# Recognition of archaeal ribosomal protein eL19 by a nanobody

The target, large ribosomal subunit protein eL19 from Archaea: MTDLRNQRRMASELLKCGVNRVWMDQDRLDEIAKAVTKEDIRILINGKAIKTRAIQGISTNRKKYAKSQKNKGRRKGHGSRKGAKYARMPKKERWIKTIRPLRSYLRKLRDEKQISPSVYRKYYMKAKGGEFRSKHHLETQLISGGKIKGGKQ

The starting binder, a 121-residue nanobody: EVQLVESGGGLVQPGGSLRLSCAASGSISGIPLMAWYRQAPGKGRELVAGISVFGTTKYADSVKGRFTISRDNAKNTLYLQMNSLRPEDTAVYYCAFGKRFSYREDEFDYWGQGTLVTVSS

Predicted complex (target, then binder):
Amino acid sequence: MTDLRNQRRMASELLKCGVNRVWMDQDRLDEIAKAVTKEDIRILINGKAIKTRAIQGISTNRKKYAKSQKNKGRRKGHGSRKGAKYARMPKKERWIKTIRPLRSYLRKLRDEKQISPSVYRKYYMKAKGGEFRSKHHLETQLISGGKIKGGKQ
Amino acid sequence: EVQLVESGGGLVQPGGSLRLSCAASGSISGIPLMAWYRQAPGKGRELVAGISVFGTTKYADSVKGRFTISRDNAKNTLYLQMNSLRPEDTAVYYCAFGKRFSYREDEFDYWGQGTLVTVSS
């Protein structure tokens, strides 16, 4: 069986889960082994060859027992890893800075009646799903799809 | 939306060669699978060849050794070099791009309109 430890580690970092929760499609292991960078792993995650599996946990009875012993101060230590060393705020701020111009542009086009409410809703959902990297990218897609004219010049 | 445009089809004699191209219009990123399907008159559509974003290829047994699939990830362009063509290769050839690592026909997200390849004397 191919050694996938590096791929699993990169996936755990990107999925923000423990390595034991990284699910890999058994039919795609040879494909996964070809991934070298985190960007390659992102492609595999987006393509559903890698994902987070359900938490593989202790039975409910064992959890209740462990919690009871912890409450009594008898089991001390890290029951889970401490929080991520990386602040999540930069990613959330980056998303906000990306999504707000896209939404503003779509609202402008709708209010100016350059796109229908149906087209507005479709592209609003696409933007929410992260399909556009910038206003320019969104504009190019709208022009390519014939939803607006490329007459900004 | 993304549109796929095939080119390179045509009429060729048995034993000849053709090179099909498929270019995507629009901006798409990280496409896991690109594939060529074909459909002969009166038959179902079948996978001819596929290639993953990482270069892994898959070929139908009927074309193995004669056809070569390749892709340019930067340009989102797919190619099929067809050598030693036979009359049974006559079909409409379709390119398909999929956002998932699956060769199920119904899981491909984008399809071209098709290009006709005719192999006859």

The site on the target comprises helical residues D30, E31, K34, D40, I43, L44 and G47, and loop residues D25, D27, R28, A35, K48 and A49. It combines a small nonpolar patch with many charges, and the binder meets it mainly through its CDR2 and CDR3 loops. Numbering is sequential along each chain and follows no antibody scheme.

All structures here are computed, and every statement about binding is a prediction drawn from a modelled interface. Each candidate derives from the best design so far, called the reference, and is compared with it.

1. Under S27→N and R100→Y, the predicted affinity hardly moves. Binder position 27, in CDR1, has no lasting contact with either side chain. In CDR3, R100 lies against target K48, and tyrosine keeps that contact and adds target G47 as the pose shifts. The arginine's charge therefore seems dispensable here. The starting design remains the reference.

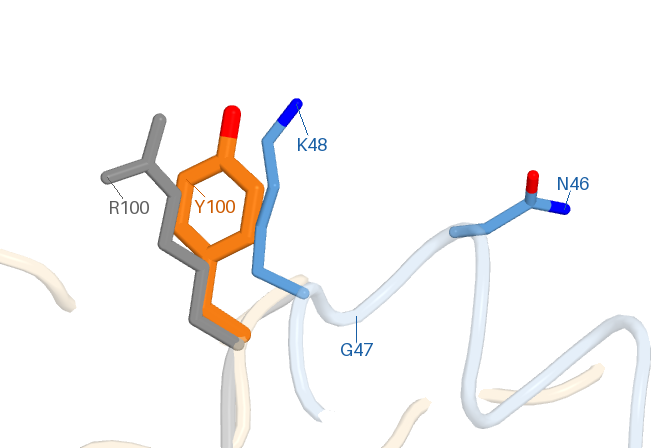
R100→Y beside target N46, G47 and K48, with the old side chain gray, the new one orange and target residues blue. These views use one predicted model apiece and draw its polar contacts as dashes; only those that persist from model to model count as bonds in the text.

2. Binding strength for the G26→Q, F101→L candidate is modelled as far lower than for the reference. G26 makes no steady contact, but F101 of CDR3 rests on target I43, L44, G47 and A49, while its backbone hydrogen-bonds to target R28 and G47. The candidate has no reliable pose. The smaller leucine may cover this patch poorly, although losing the flexible glycine could also matter.

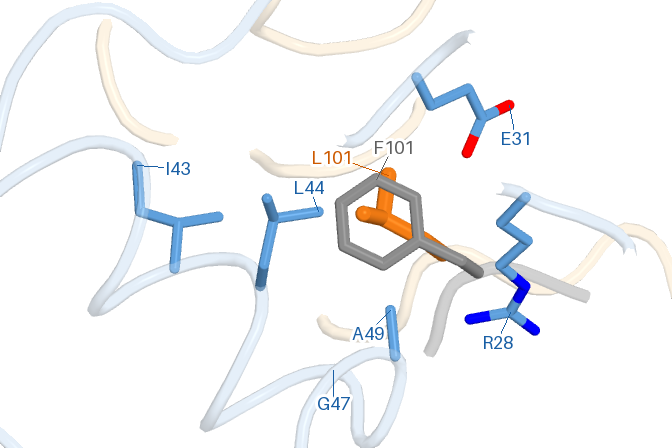
F101→L among target R28, I43, L44, G47 and A49.

3. Given F54→Q and T56→V, the expected binding is greatly diminished. In CDR2, F54 lies against target K34, D40 and L44, and T56 hydrogen-bonds to target E31 and K34. The changes remove an aromatic face and a hydroxyl together, and with no trustworthy complex their costs cannot be separated.

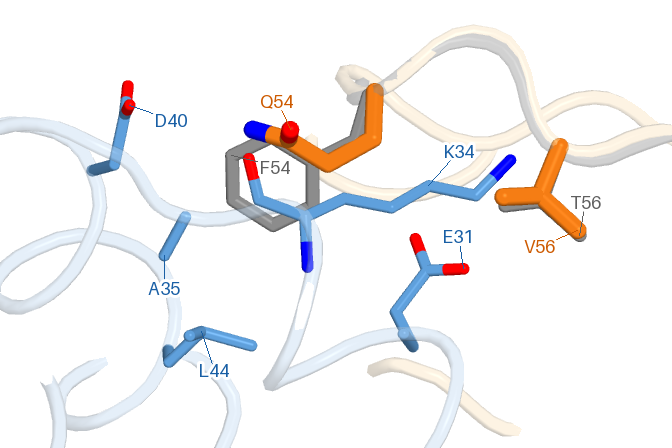
F54→Q and T56→V laid onto the reference pose, near target E31, K34, D40 and L44.

4. P32→K with V53→N is predicted to reduce affinity sharply. P32 of CDR1 only grazes target I43 and G47, while V53 of CDR2 sits against I43. The candidate cannot be placed with confidence, plausibly because charged and polar groups gain little by shedding water beside an isoleucine.

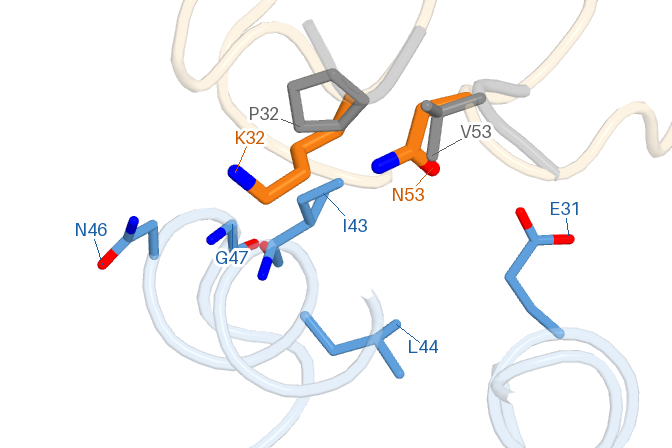
P32→K and V53→N overlaid on the reference pose, with target I43, L44 and G47.

5. As a result of P32→Y and F54→Y, much of the computed affinity is lost, and no dependable pose remains. Tyrosine puts a bulky ring where proline skims target I43, and it may alter the loop's shape. At binder position 54 it adds a hydroxyl to a ring lying against target D40 and L44. Either change could be responsible.

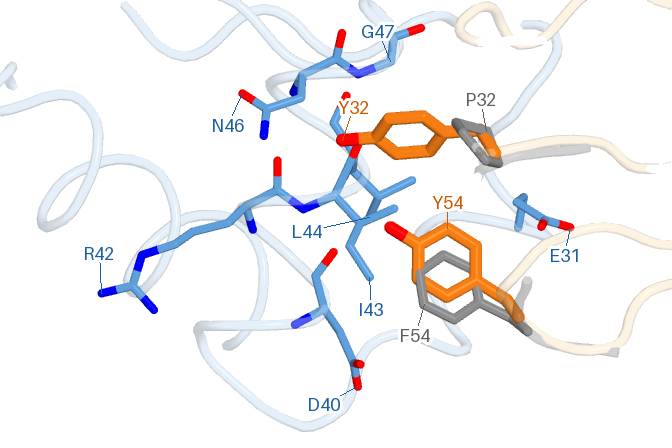
P32→Y and F54→Y laid onto the reference pose, near target D40, I43, L44 and G47.

6. For the F101→W, S102→R candidate, predicted affinity rises. In a shifted pose, tryptophan keeps the phenylalanine's packing partners and extends onto target R28 and E31. The backbone bond to R28 persists, while that to target G47 gives way to a hydrogen bond with the backbone of target I43. Binder P32 also settles against I43. Position 102 only brushes target R28 before and after, so the indole, with its broad face and NH donor, is the more visible explanation, though it is not tested alone. This candidate becomes the reference.

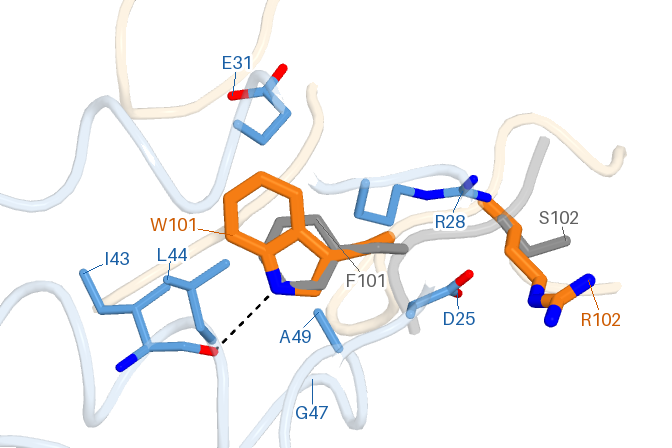
F101→W and S102→R with target D25, R28, E31, I43 and L44.

7. Under S52→V and F54→N, modelled affinity moves steeply downward. In the reference, S52 of CDR2 hydrogen-bonds to target E31, and F54 spans target E31, K34, D40 and L44. Valine's side chain cannot donate that bond, and asparagine offers little nonpolar surface, which may explain why no convincing complex emerges.

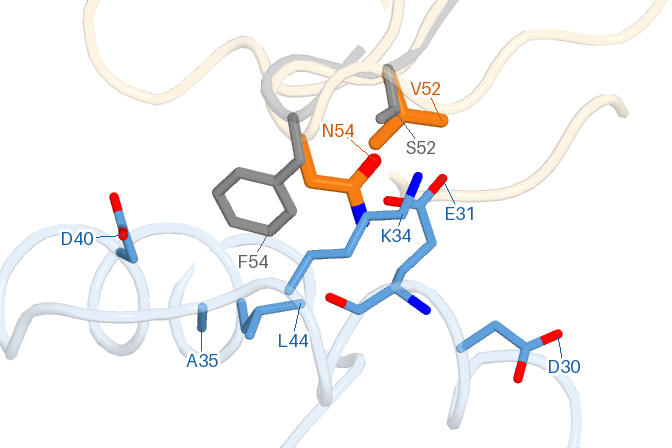
S52→V and F54→N superimposed on the reference pose, beside target E31, K34, D40 and L44.

8. With S52→D and F54→H, predicted binding is far weaker than for the reference, and the pose is uncertain. Aspartate would replace a hydrogen-bond donor with a like charge beside target E31. Histidine preserves a ring at binder position 54, but a smaller and more polar one, presumably less suited to target L44.

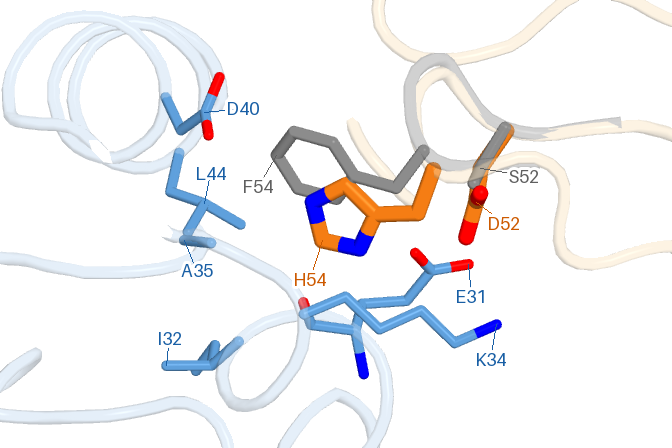
S52→D and F54→H laid onto the reference pose, near target E31, K34, D40 and L44.

9. Given S52→D and W101→F, binding is expected to be severely diminished. The changes affect the hydrogen bond to target E31 and the ring over target I43 and L44, and no reliable pose results. Because the starting design docks with F101, suspicion falls mainly on repulsion between the new aspartate and E31.

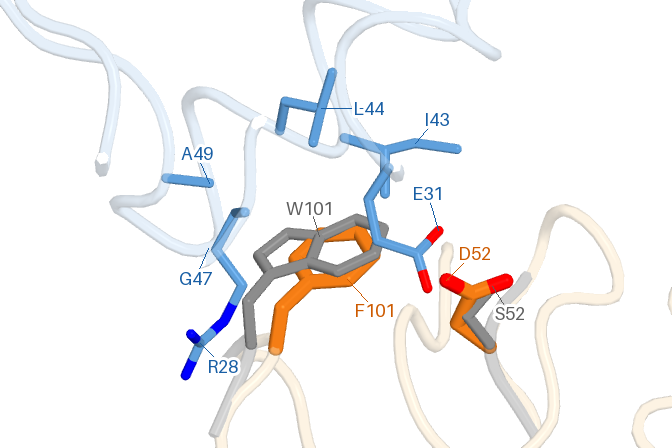
S52→D and W101→F overlaid on the reference pose, with target R28, E31, I43 and L44.

10. S52→E with R102→S is predicted to reduce affinity greatly. R102 has only a glancing contact with target R28, and serine is accommodated there in the starting design. The likelier reason that the binder finds no settled pose is again an acid facing target E31, this time a longer one.

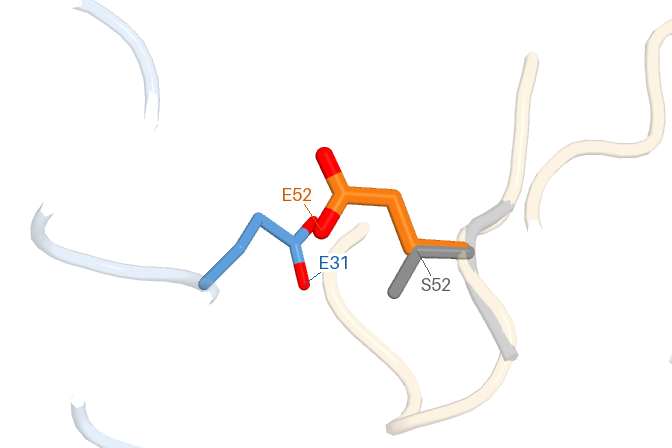
S52→E laid onto the reference pose, beside target E31.

11. As a result of D106→Q and E107→L, computed affinity is gained. Neither CDR3 position has a steady target contact before or after, so direct contacts do not explain the result. Removing two negative charges may ease the approach to a site rich in acids, or may reshape the loop. The pose shifts, and in this design binder R102 forms a salt bridge with target D25. Both changes are carried forward.

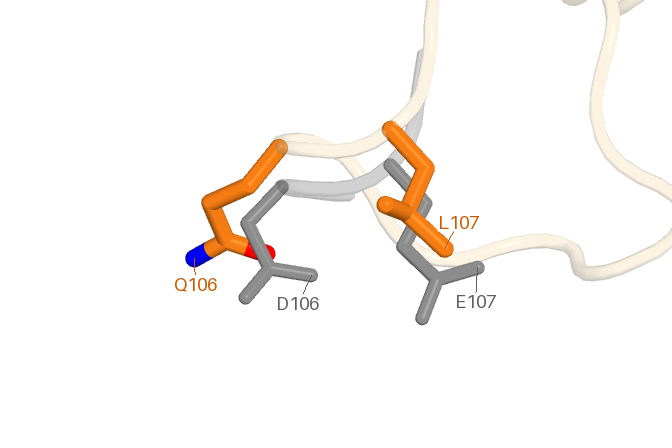
D106→Q and E107→L, with no target residue close enough to be drawn.

12. For the W101→F, R102→S candidate, predicted affinity falls relative to the reference. Phenylalanine touches the same target residues as tryptophan, but trades the hydrogen bond to the I43 backbone for a backbone bond to G47. Serine gives up the salt bridge with target D25. As the pose shifts, binder P32, F54 and T56 lose their packing against target I43, A35 and E31, respectively. W101 and R102, which are retained, thus seem as a pair to help seat the other loops.

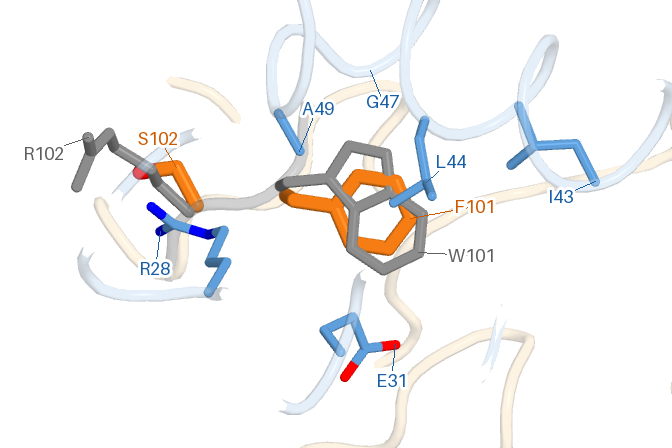
W101→F and R102→S near target R28, E31, I43 and G47, with the reference binder laid onto the new pose.

13. Under F54→R alone, predicted affinity drops steeply. The reference ring contacts target E31, K34, A35, D40 and L44, whereas arginine yields no credible complex. Nearby acids evidently do not make this a place for a cation. The ring probably exploits L44 and the aliphatic stems of the charged residues, and target K34 may repel arginine.

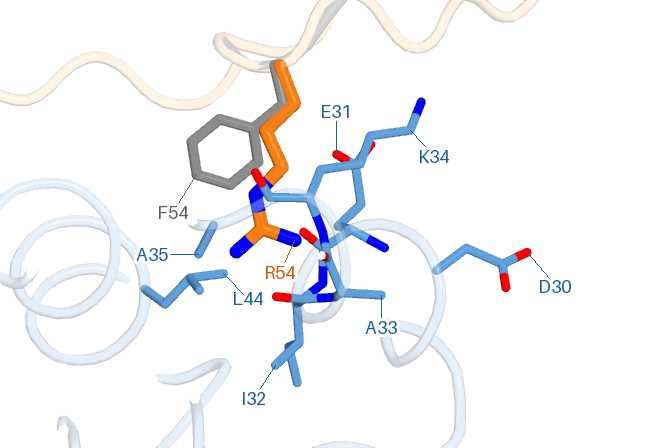
F54→R superimposed on the reference pose, among target E31, K34, A35 and L44.

14. Modelled binding for the S52→R, R100→W candidate is far weaker than for the reference, with no well-defined pose. Arginine could in principle pair with target E31, but it may be too large for the space that serine fills. Tryptophan simultaneously replaces the side chain lying on target K48, so the cause is not isolated.

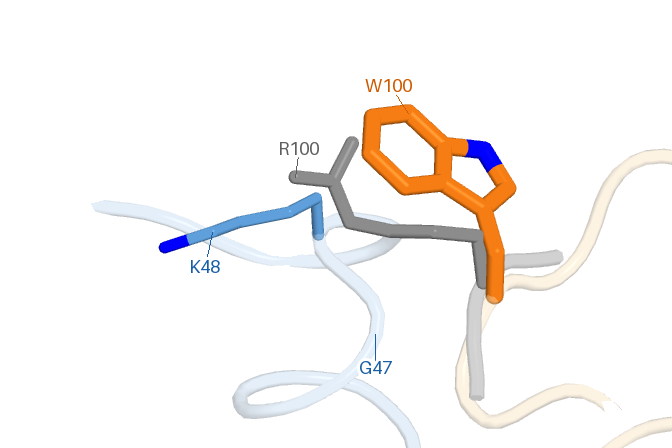
R100→W laid onto the reference pose, beside target G47 and K48.

15. Given T56→I, the expected binding is improved. Threonine's hydrogen bonds to target E31 and K34 disappear, and isoleucine instead lies against target D30, E31 and K34. Elsewhere, binder R102 gains a salt bridge with target D27. Surface hydrogen bonds compete with water, so added nonpolar contact may be worth more here, even against charged residues. The change joins the reference.

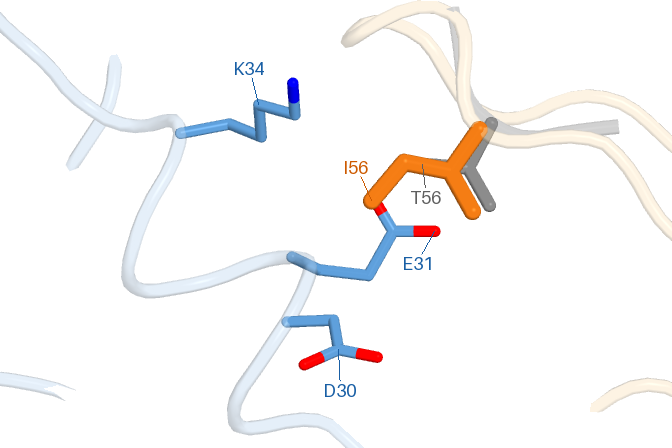
T56→I with target D30, E31 and K34.

16. G30→D with R100→W is predicted to reduce affinity. Binder G30, in CDR1, scarcely meets target I43. Aspartate presses against it, but also comes close to the like charge of target E39. Tryptophan keeps the arginine's contact with target K48, and the pose shifts. Repulsion may contribute to the loss, and neither change is kept. That W100 permits a pose here points toward S52→R as the greater problem in candidate 14.

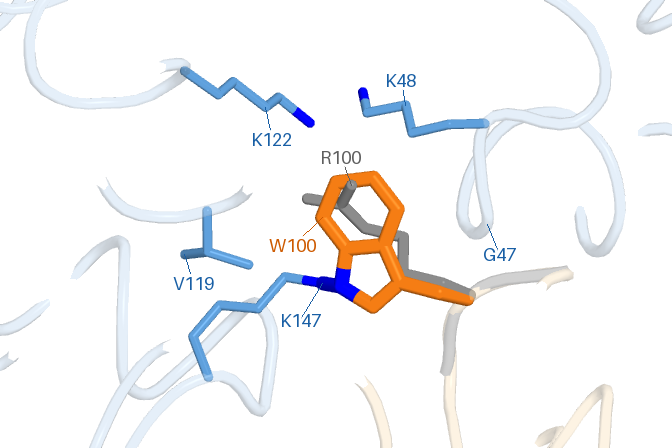
R100→W near target G47 and K48, with the reference binder laid onto the new pose.

The best design overall is candidate 15, which carries T56→I, F101→W, S102→R, D106→Q and E107→L. It is predicted to bind far better than the starting design, through a confidently modelled interface.

Its sequence: EVQLVESGGGLVQPGGSLRLSCAASGSISGIPLMAWYRQAPGKGRELVAGISVFGITKYADSVKGRFTISRDNAKNTLYLQMNSLRPEDTAVYYCAFGKRWRYREQLFDYWGQGTLVTVSS

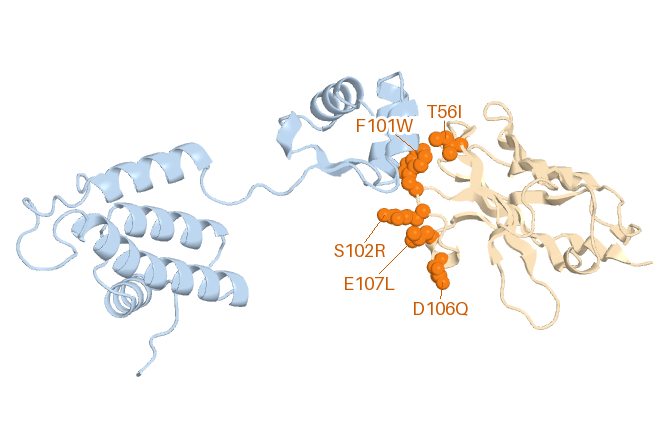
The whole final complex, with the target pale blue, the binder pale orange and side chains that differ from the start as orange spheres.

Against this target, the predictions favor a binder built around two aromatic residues. W101 covers the target patch of I43, L44, G47 and A49 and hydrogen-bonds to the I43 backbone, while F54 lies across target E31, K34, D40 and L44. In support, they favor a small hydrogen-bond donor at binder position 52 for target E31, and isoleucine over threonine at position 56. Binder R102, whose benefit is seen only together with W101, reaches target D25 and D27. Neutral residues at binder positions 106 and 107 are preferred as a pair to acids, and position 100, against target K48, appears to accept arginine or tyrosine.

The predictions disfavor every candidate that replaces binder S52 or F54, although only F54→R is tested alone. On the evidence of paired changes, they also argue against a smaller side chain at binder position 101, bulky or polar replacements for P32 and V53, and acids placed near target E31 or E39.